Q: The target is the Hpt domain-containing protein from Candidatus Magnetobacterium casensis, possibly just one domain of it, and the binder is a 92-residue minibinder.

Target: MAFEEDDEVIATYIEETSDRLDEIEDTLLGIHRTSRQEQEALLHGIFRCAHSIKAGANLLNLKHIEAISHSMENVLQFFRQHRHLPDEDAVTVLLSAIDGIRDLLRDIRVGRTSNISPAGVVSIVERLNMLMGQLHKP

Starting design: GITLDEAGEIVKAVLKEAEELIKKLKKKGVPKKILNEIVDTVLDILFDFIDDTAEELKEKGEWEDGDEDQVYKLLTYASKYAFLIKVLIRKN

Here is the predicted structure of the unmutated complex.
Amino acid sequence: MAFEEDDEVIATYIEETSDRLDEIEDTLLGIHRTSRQEQEALLHGIFRCAHSIKAGANLLNLKHIEAISHSMENVLQFFRQHRHLPDEDAVTVLLSAIDGIRDLLRDIRVGRTSNISPAGVVSIVERLNMLMGQLHKP
Amino acid sequence: GITLDEAGEIVKAVLKEAEELIKKLKKKGVPKKILNEIVDTVLDILFDFIDDTAEELKEKGEWEDGDEDQVYKLLTYASKYAFLIKVLIRKN
Repeated sequence: MAFEEDDEVIATYIEETSDRLDEIEDTLLGIHRTSRQEQEALLHGIFRCAHSIKAGANLLNLKHIEAISHSMENVLQFFRQHRHLPDEDAVTVLLSAIDGIRDLLRDIRVGRTSNISPAGVVSIVERLNMLMGQLHKP
Repeated sequence: GITLDEAGEIVKAVLKEAEELIKKLKKKGVPKKILNEIVDTVLDILFDFIDDTAEELKEKGEWEDGDEDQVYKLLTYASKYAFLIKVLIRKN
């Protein structure tokens, strides 16, 4: 069996991405209770988490994770750039995307079977893109 | 001030030095959790450096077409490099 480097790379990605998703989730659930000074740093942090998830997914050719994380990154960049906190609807959409990536990570860990359908991935991406459209309306 | 090309060379040099430091600390038995935290800290510093460079260029009116793409590529490069260092940390 010649799995050594590929196994370590995939294991690293799963562990790192799980940690970054937990960080995004924890931040989204608590950011409204933090000071304004802390909020800017927290928004930077969750954007960087999403960017890192996407970068690793791109490196490993994990196209579904890359698609969701890219759309998440765009949404988080908007909040970071405008120093604007996500409302309950935005948090709900972002948490759904986090869970979608978690499902994809579980599929990788247990083999080649996917528990989330391609349509499920498209639905998450569409919800994130619709959120971006709403954020850009006056 | 520096250009995005100069910032990119600094980022690459810092990542290479971080990789060498991680290899040394790993051989000395430093816990993997601490090594990963060092990598995270380096990446955060580099993200700040890249963002600050971009903001300075915008404030000086030196921001050009294609610079946003160059910044994004540099962030991606740093993220991928940091990830590969973490793979090295995980290996025996």

How does the binder sit?

A: Its second and third helices lie against the target's helices. On the second, D44, D48 and D51 form salt bridges with target R48. The third runs from target H51, past A55 and L59, to V9, T12 and nearby glutamates. All structures and outcomes here are computed, not measured.

Q: Take L75F+R90E. Binder L75 rests on target H51, with a backbone hydrogen bond, and R90 forms salt bridges with target E8 and E15. What is the expected outcome relative to the start?

A: Binding is likely much impaired. F75 still touches H51 but loses the hydrogen bond, while E90 gives up the salt bridges and sits near the like-charged E15. Repulsion is a plausible cause, though the two effects can't be separated.

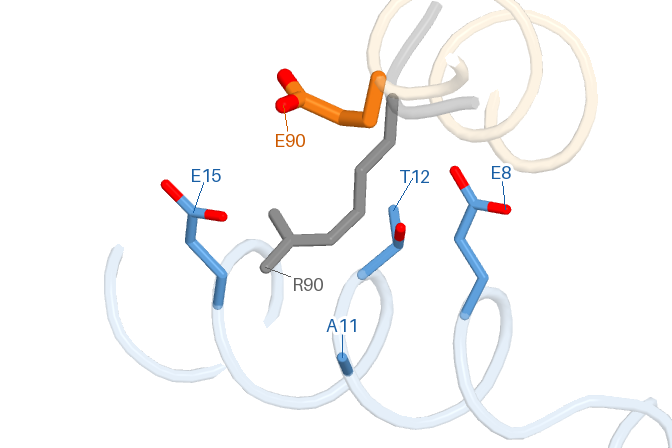
R90E beside target E8, A11, T12 and E15, with the old side chain gray, the new one orange and target residues blue. In every panel, a dashed line is a polar contact in that particular model; some don't hold up in repeat predictions, and the text doesn't count them.

Q: Binder D48 pairs with target R48, and F83 lies against target V9, T12, Y13 and L59. Does D48L+F83E improve or worsen predicted binding?

A: It worsens it greatly, and no reliable placement of the binder emerges. Removing a salt bridge partner and putting a charge against a largely nonpolar patch could both be costly.

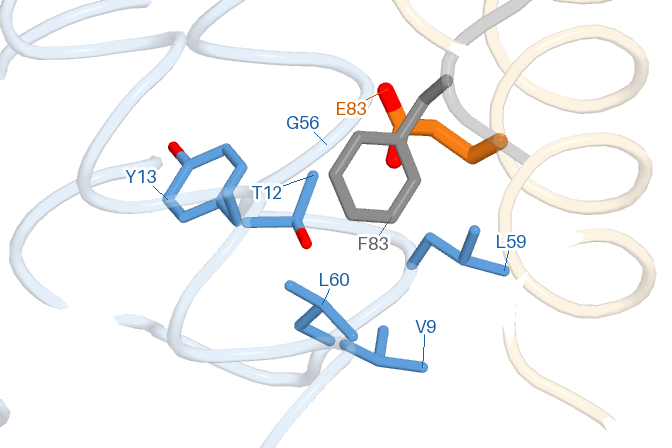
F83E with target V9, T12, Y13 and L59.

Q: Binder F47 leans on target R48. K80 touches target A55 and L59 and hydrogen bonds to N58. Is predicted binding enhanced by F47M+K80M?

A: No, it is diminished. M47 still meets R48, but M80 keeps only L59, and binder L84 loses its own contact with that leucine. Methionine can't replace lysine's polar tip, which may be part of the cost.

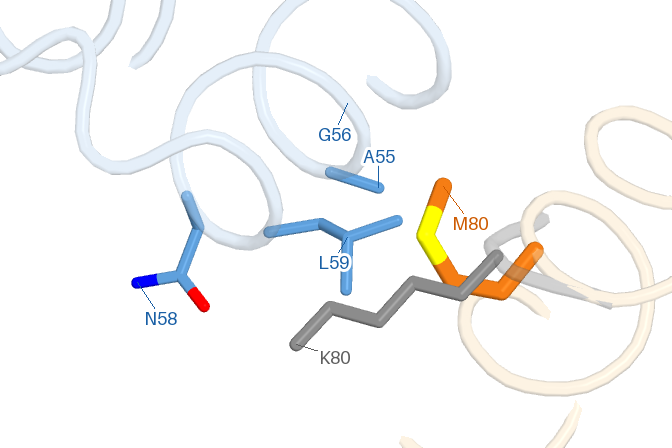
K80M with target A55, G56, N58 and L59.

Q: L75I+F83L alters the binder's leucine on target H51 and its ring on the patch around target T12. Does it compromise binding in the model?

A: Yes, it does. I75 stays on H51 without the backbone hydrogen bond, and the smaller L83 reaches T12 and Y13 but not V9 or L59. These losses come together, so neither substitution can be singled out.

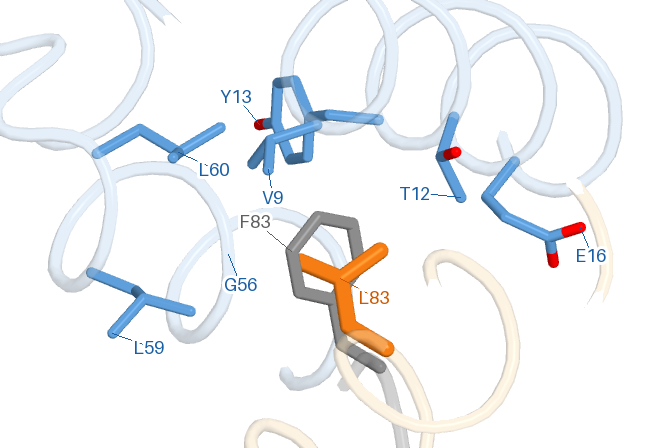
F83L with target V9, T12, Y13 and L59.

Q: What's the likely effect of F47L+F83H, replacing the binder's rings on target R48 and on the T12 patch?

A: Likely a large loss in binding, with the binder's position too uncertain to read contacts from. Histidine is more polar than phenylalanine and may suit that patch poorly, while leucine offers R48 no flat face.

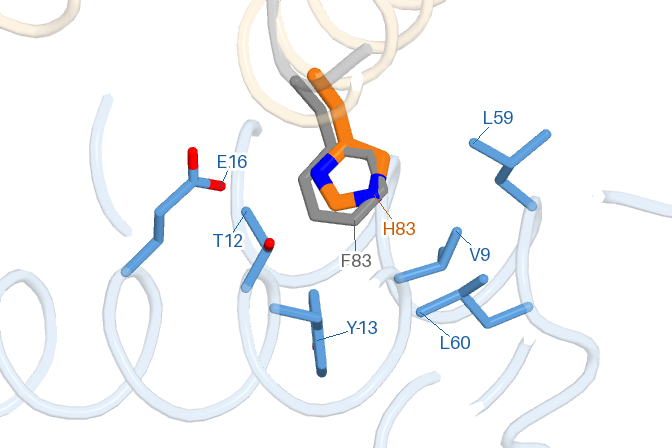
F83H with target V9, T12, Y13 and L59.

Q: Binder L43 only grazes target S52, and S79 only grazes target H51, S52 and A55. What outcome is expected for L43S+S79T?

A: Binding is likely comparable to the start, which remains the best design so far. S43 makes no lasting contact, while T79 settles against all of those neighbors. The binder also loses the hydrogen bond from L75 to target H51, so small gains and losses may cancel.

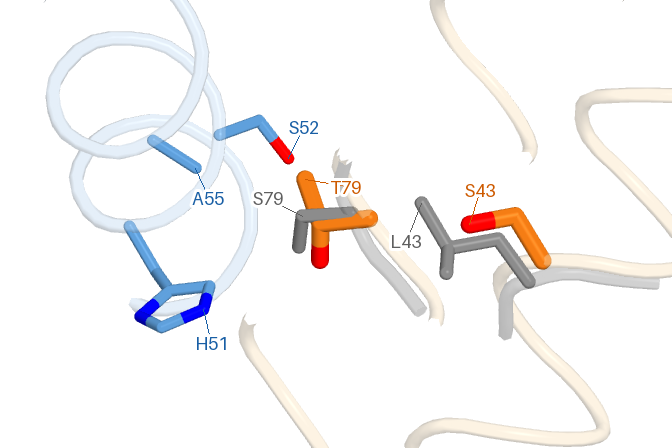
S79T and L43S with target H51, S52 and A55.

Q: Binder D44 pairs with target R48, and K86 pairs with target E16, close to the like-charged R20. Is D44N+K86W predicted to improve or worsen binding?

A: To worsen it sharply. N44 hardly reaches R48, and W86 lies on E16 and R20 with no charge to offer. The added packing apparently doesn't make up for the lost salt bridges.

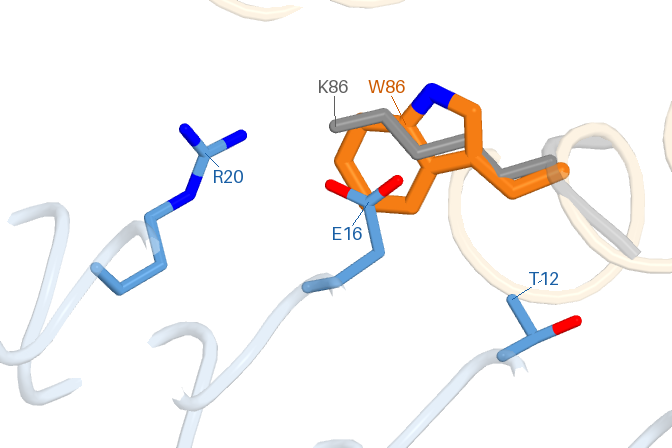
K86W with target T12, E16 and R20.

Q: Binder K80 sits by target A55, N58 and L59, and K91, in a loop, touches target E8 and pairs with E5. Does K80Y+K91Y enhance modelled binding?

A: No, it is greatly diminished. Y80 retains A55, L59 and the hydrogen bond to N58, while Y91 keeps E8 but loses E5. Binder L84 also slips off target L59. The lost charges or added bulk may matter, but the contacts don't fully explain so large a drop.

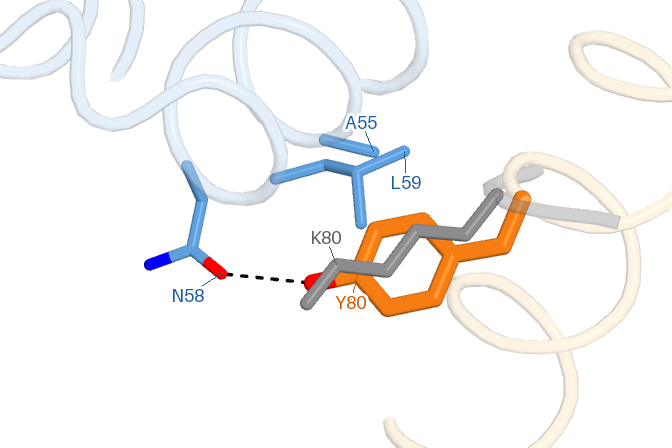
K80Y with target A55, N58 and L59.

Q: D44E+V87A changes a binder partner of target R48 and the valine resting on target V9 and T12. Does it compromise predicted binding?

A: Yes, severely. E44 keeps its charge yet scarcely meets R48, and A87 touches only V9. Binder F83 shifts from target V9 and T12 toward E16, S52 and G56. This suggests that side-chain length matters at one or both positions.

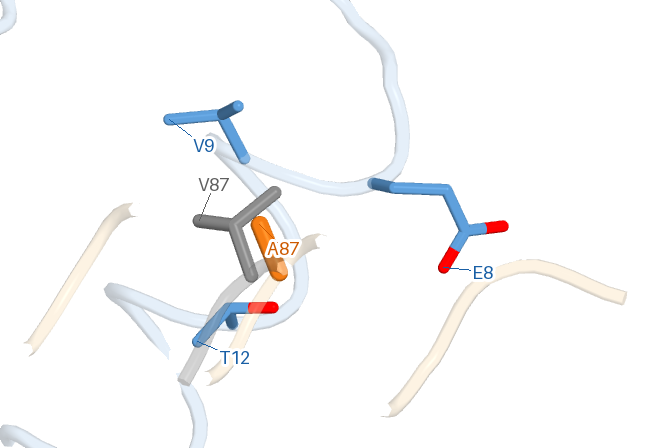
V87A with target E8, V9 and T12.

Q: What's the likely effect of K80V+F83L, at the binder's lysine beside target N58 and its ring on the T12 patch?

A: Likely no real change in binding. V80 touches target A55 and L59, and L83 touches T12 and Y13. Binder Y72 loses its hydrogen bonds to target K54 and E73. The contacts don't explain why these losses cost so little, but the ring at 83 appears dispensable.

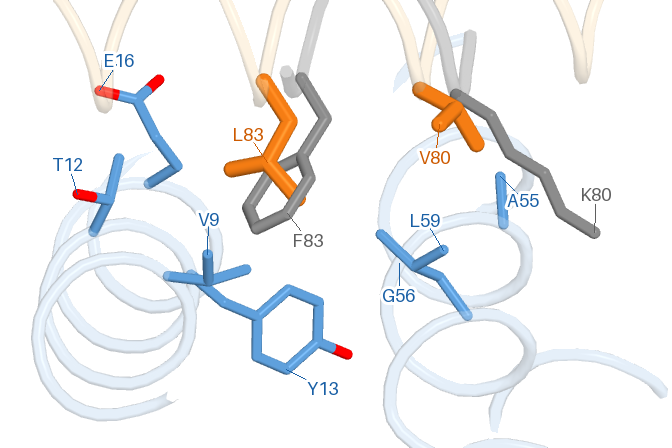
F83L and K80V with target V9, T12, Y13, A55 and L59.

Q: K80N+F83L replaces the same binder residues, on target A55, N58 and L59 and on the T12 patch. What is expected relative to the start?

A: Binding is likely improved, making this the best design so far, and both substitutions carry forward. L83 again touches T12 and Y13. N80 lies against A55 and L59 and hydrogen bonds to the backbone of target A55 and G56. Binder T76 and S79 gain hydrogen bonds to target H51 and S52. Only position 80 differs from the previous design, so asparagine accounts for the advantage over valine, probably because its short amide fits against that backbone.

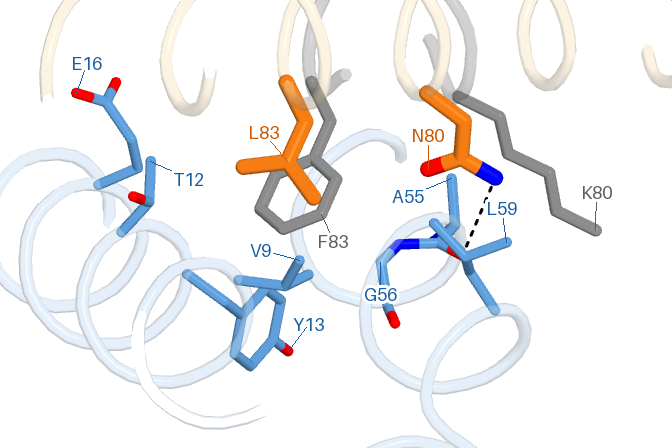
F83L and K80N with target T12, Y13, A55, G56 and L59.

Q: In that design, binder D51 pairs with target R48, and L83 lies on target T12 and Y13. Does D51A+L83K improve or worsen predicted binding?

A: It worsens it badly, leaving no trustworthy docked structure. An acidic partner for R48 is gone, and position 83 is charged again. Glutamate, histidine and lysine there all accompany this result, suggesting a need for a nonpolar side chain, though each comes with another substitution.

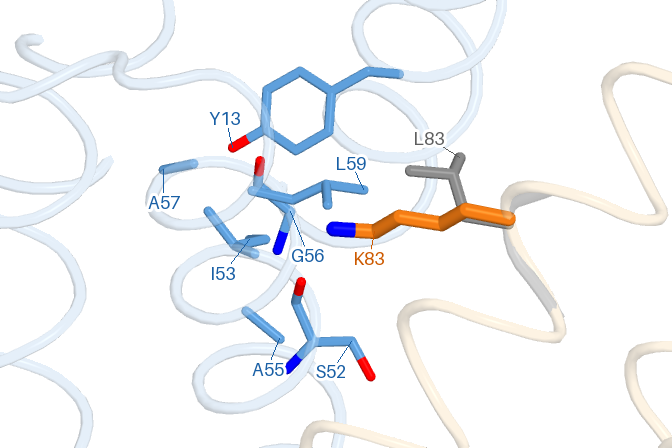
L83K, laid onto the earlier design's pose, with target Y13, S52, A55, G56 and L59.

Q: Binder R90 pairs with target E8 and E15 and lies along A11 and T12, while K91 pairs with target E5. Is binding expected to be enhanced by R90L+K91A?

A: No, diminished. L90 just brushes T12, and A91 just brushes E8. This acidic stretch of the target probably favors long, positive side chains, which supply both reach and charge.

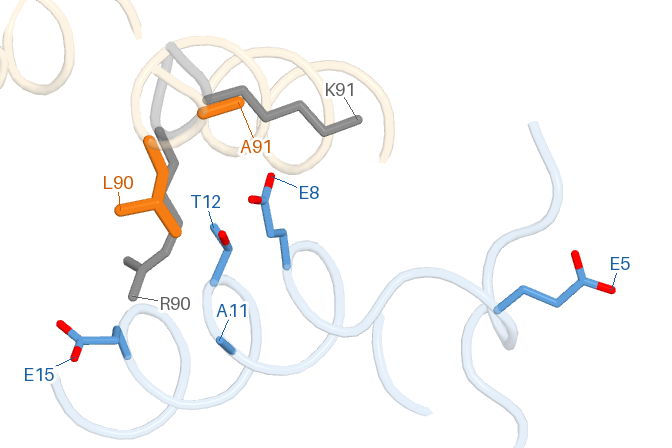
R90L and K91A with target E5, E8, A11, T12 and E15.

Q: Binder F47 packs against target R48, and D51 forms a salt bridge with it. Does F47Y+D51N compromise predicted binding relative to the best design so far?

A: Yes. Y47 adds contact with target H51 and a hydrogen bond to S52, but N51 has no stable partner, and binder N80 loses its bonds to the target backbone. Those losses may outweigh whatever tyrosine adds.

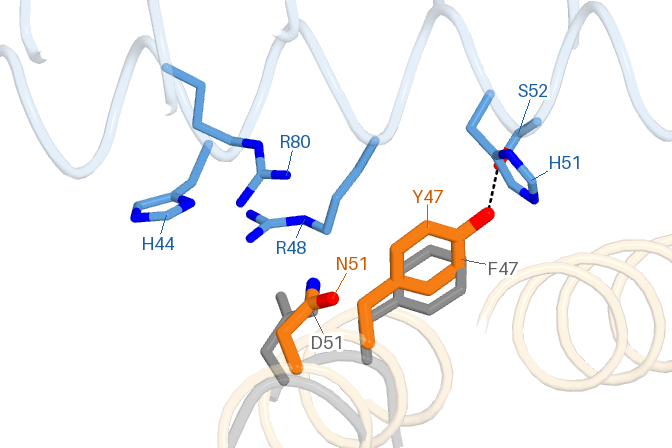
F47Y and D51N with target H44, R48, H51 and S52.

Q: Binder D40 sits near the like-charged target E16, which pairs with binder K86. What's the likely effect of D40Y+K86L?

A: Likely a large loss in binding. Y40 hydrogen bonds to target E16 and R20, but L86 merely touches E16. Salt bridges from binder D51 to target R48 and from R90 to target E8 also vanish. Both replacements of K86 accompany steep drops, hinting that its charge matters.

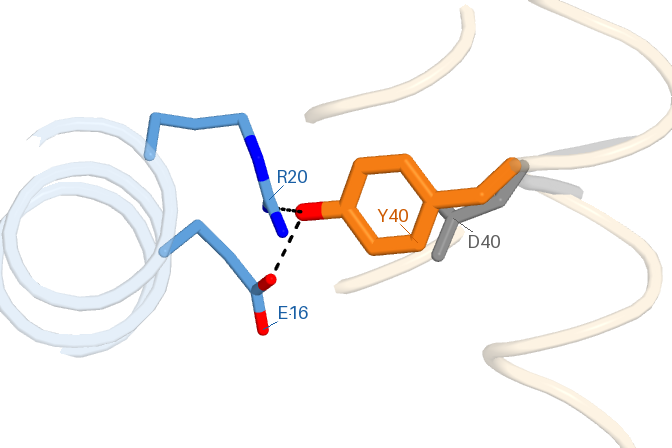
D40Y with target E16 and R20.

Q: Binder F47 rests on target R48, and Y72 by now only skims target F47, H51 and E73. What outcome is expected for F47W+Y72E?

A: Binding is likely improved over the best design so far, and both substitutions are kept. W47 spreads across target F47, R48 and H51. E72 hydrogen bonds to target H51 and forms a salt bridge with K54, despite the nearby E73. Binder L75 and T76 lose their hold on H51. The broader ring and the new charge pair could each contribute.

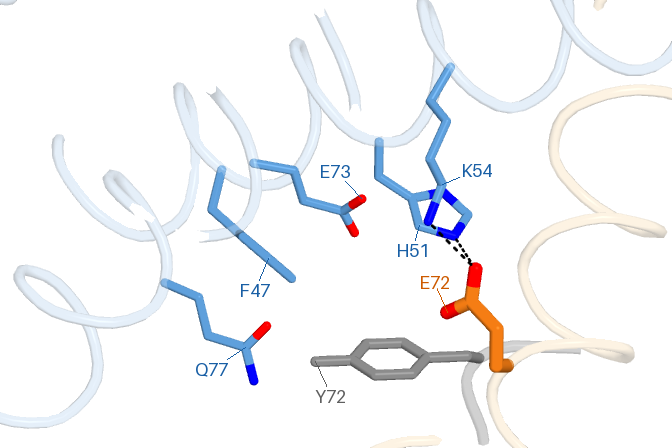
Y72E with target F47, H51, K54 and E73.

Q: Which design is best overall?

A: The one carrying F47W+Y72E+K80N+F83L. It is predicted to bind far better than the start, with a confidently modelled interface.

Final design: GITLDEAGEIVKAVLKEAEELIKKLKKKGVPKKILNEIVDTVLDILWDFIDDTAEELKEKGEWEDGDEDQVEKLLTYASNYALLIKVLIRKN

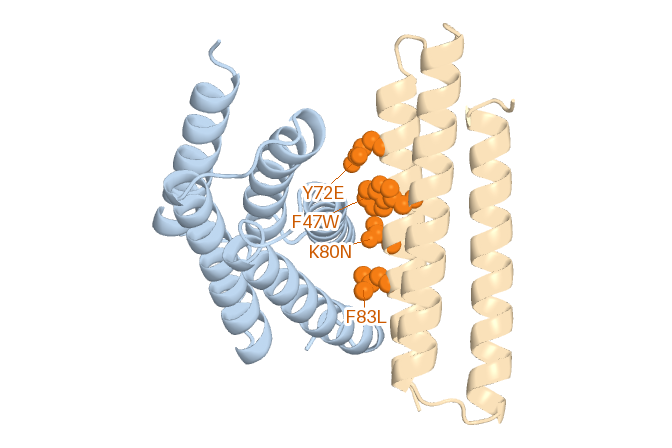
The final complex, with the target pale blue, the binder pale orange and side chains that differ from the start as orange spheres.

Q: What does this target want from a binder?

A: The predictions favor matched charges around a nonpolar center. That means aspartates at binder 44, 48 and 51 for target R48, lysine at 86 for target E16, and arginine at 90 for target E8 and E15. In the center, they favor leucine or phenylalanine at 83 and valine at 87 against the target's V9, T12 and Y13 patch, with asparagine at 80 bonding to the backbone of target A55 and G56. Tryptophan at 47 and glutamate at 72 are favored as a pair, around target H51.

They disfavor polar or charged residues at 83, an acid at 90, and trading salt bridges for packing. Since substitutions come in pairs, most of these individual preferences remain inferences.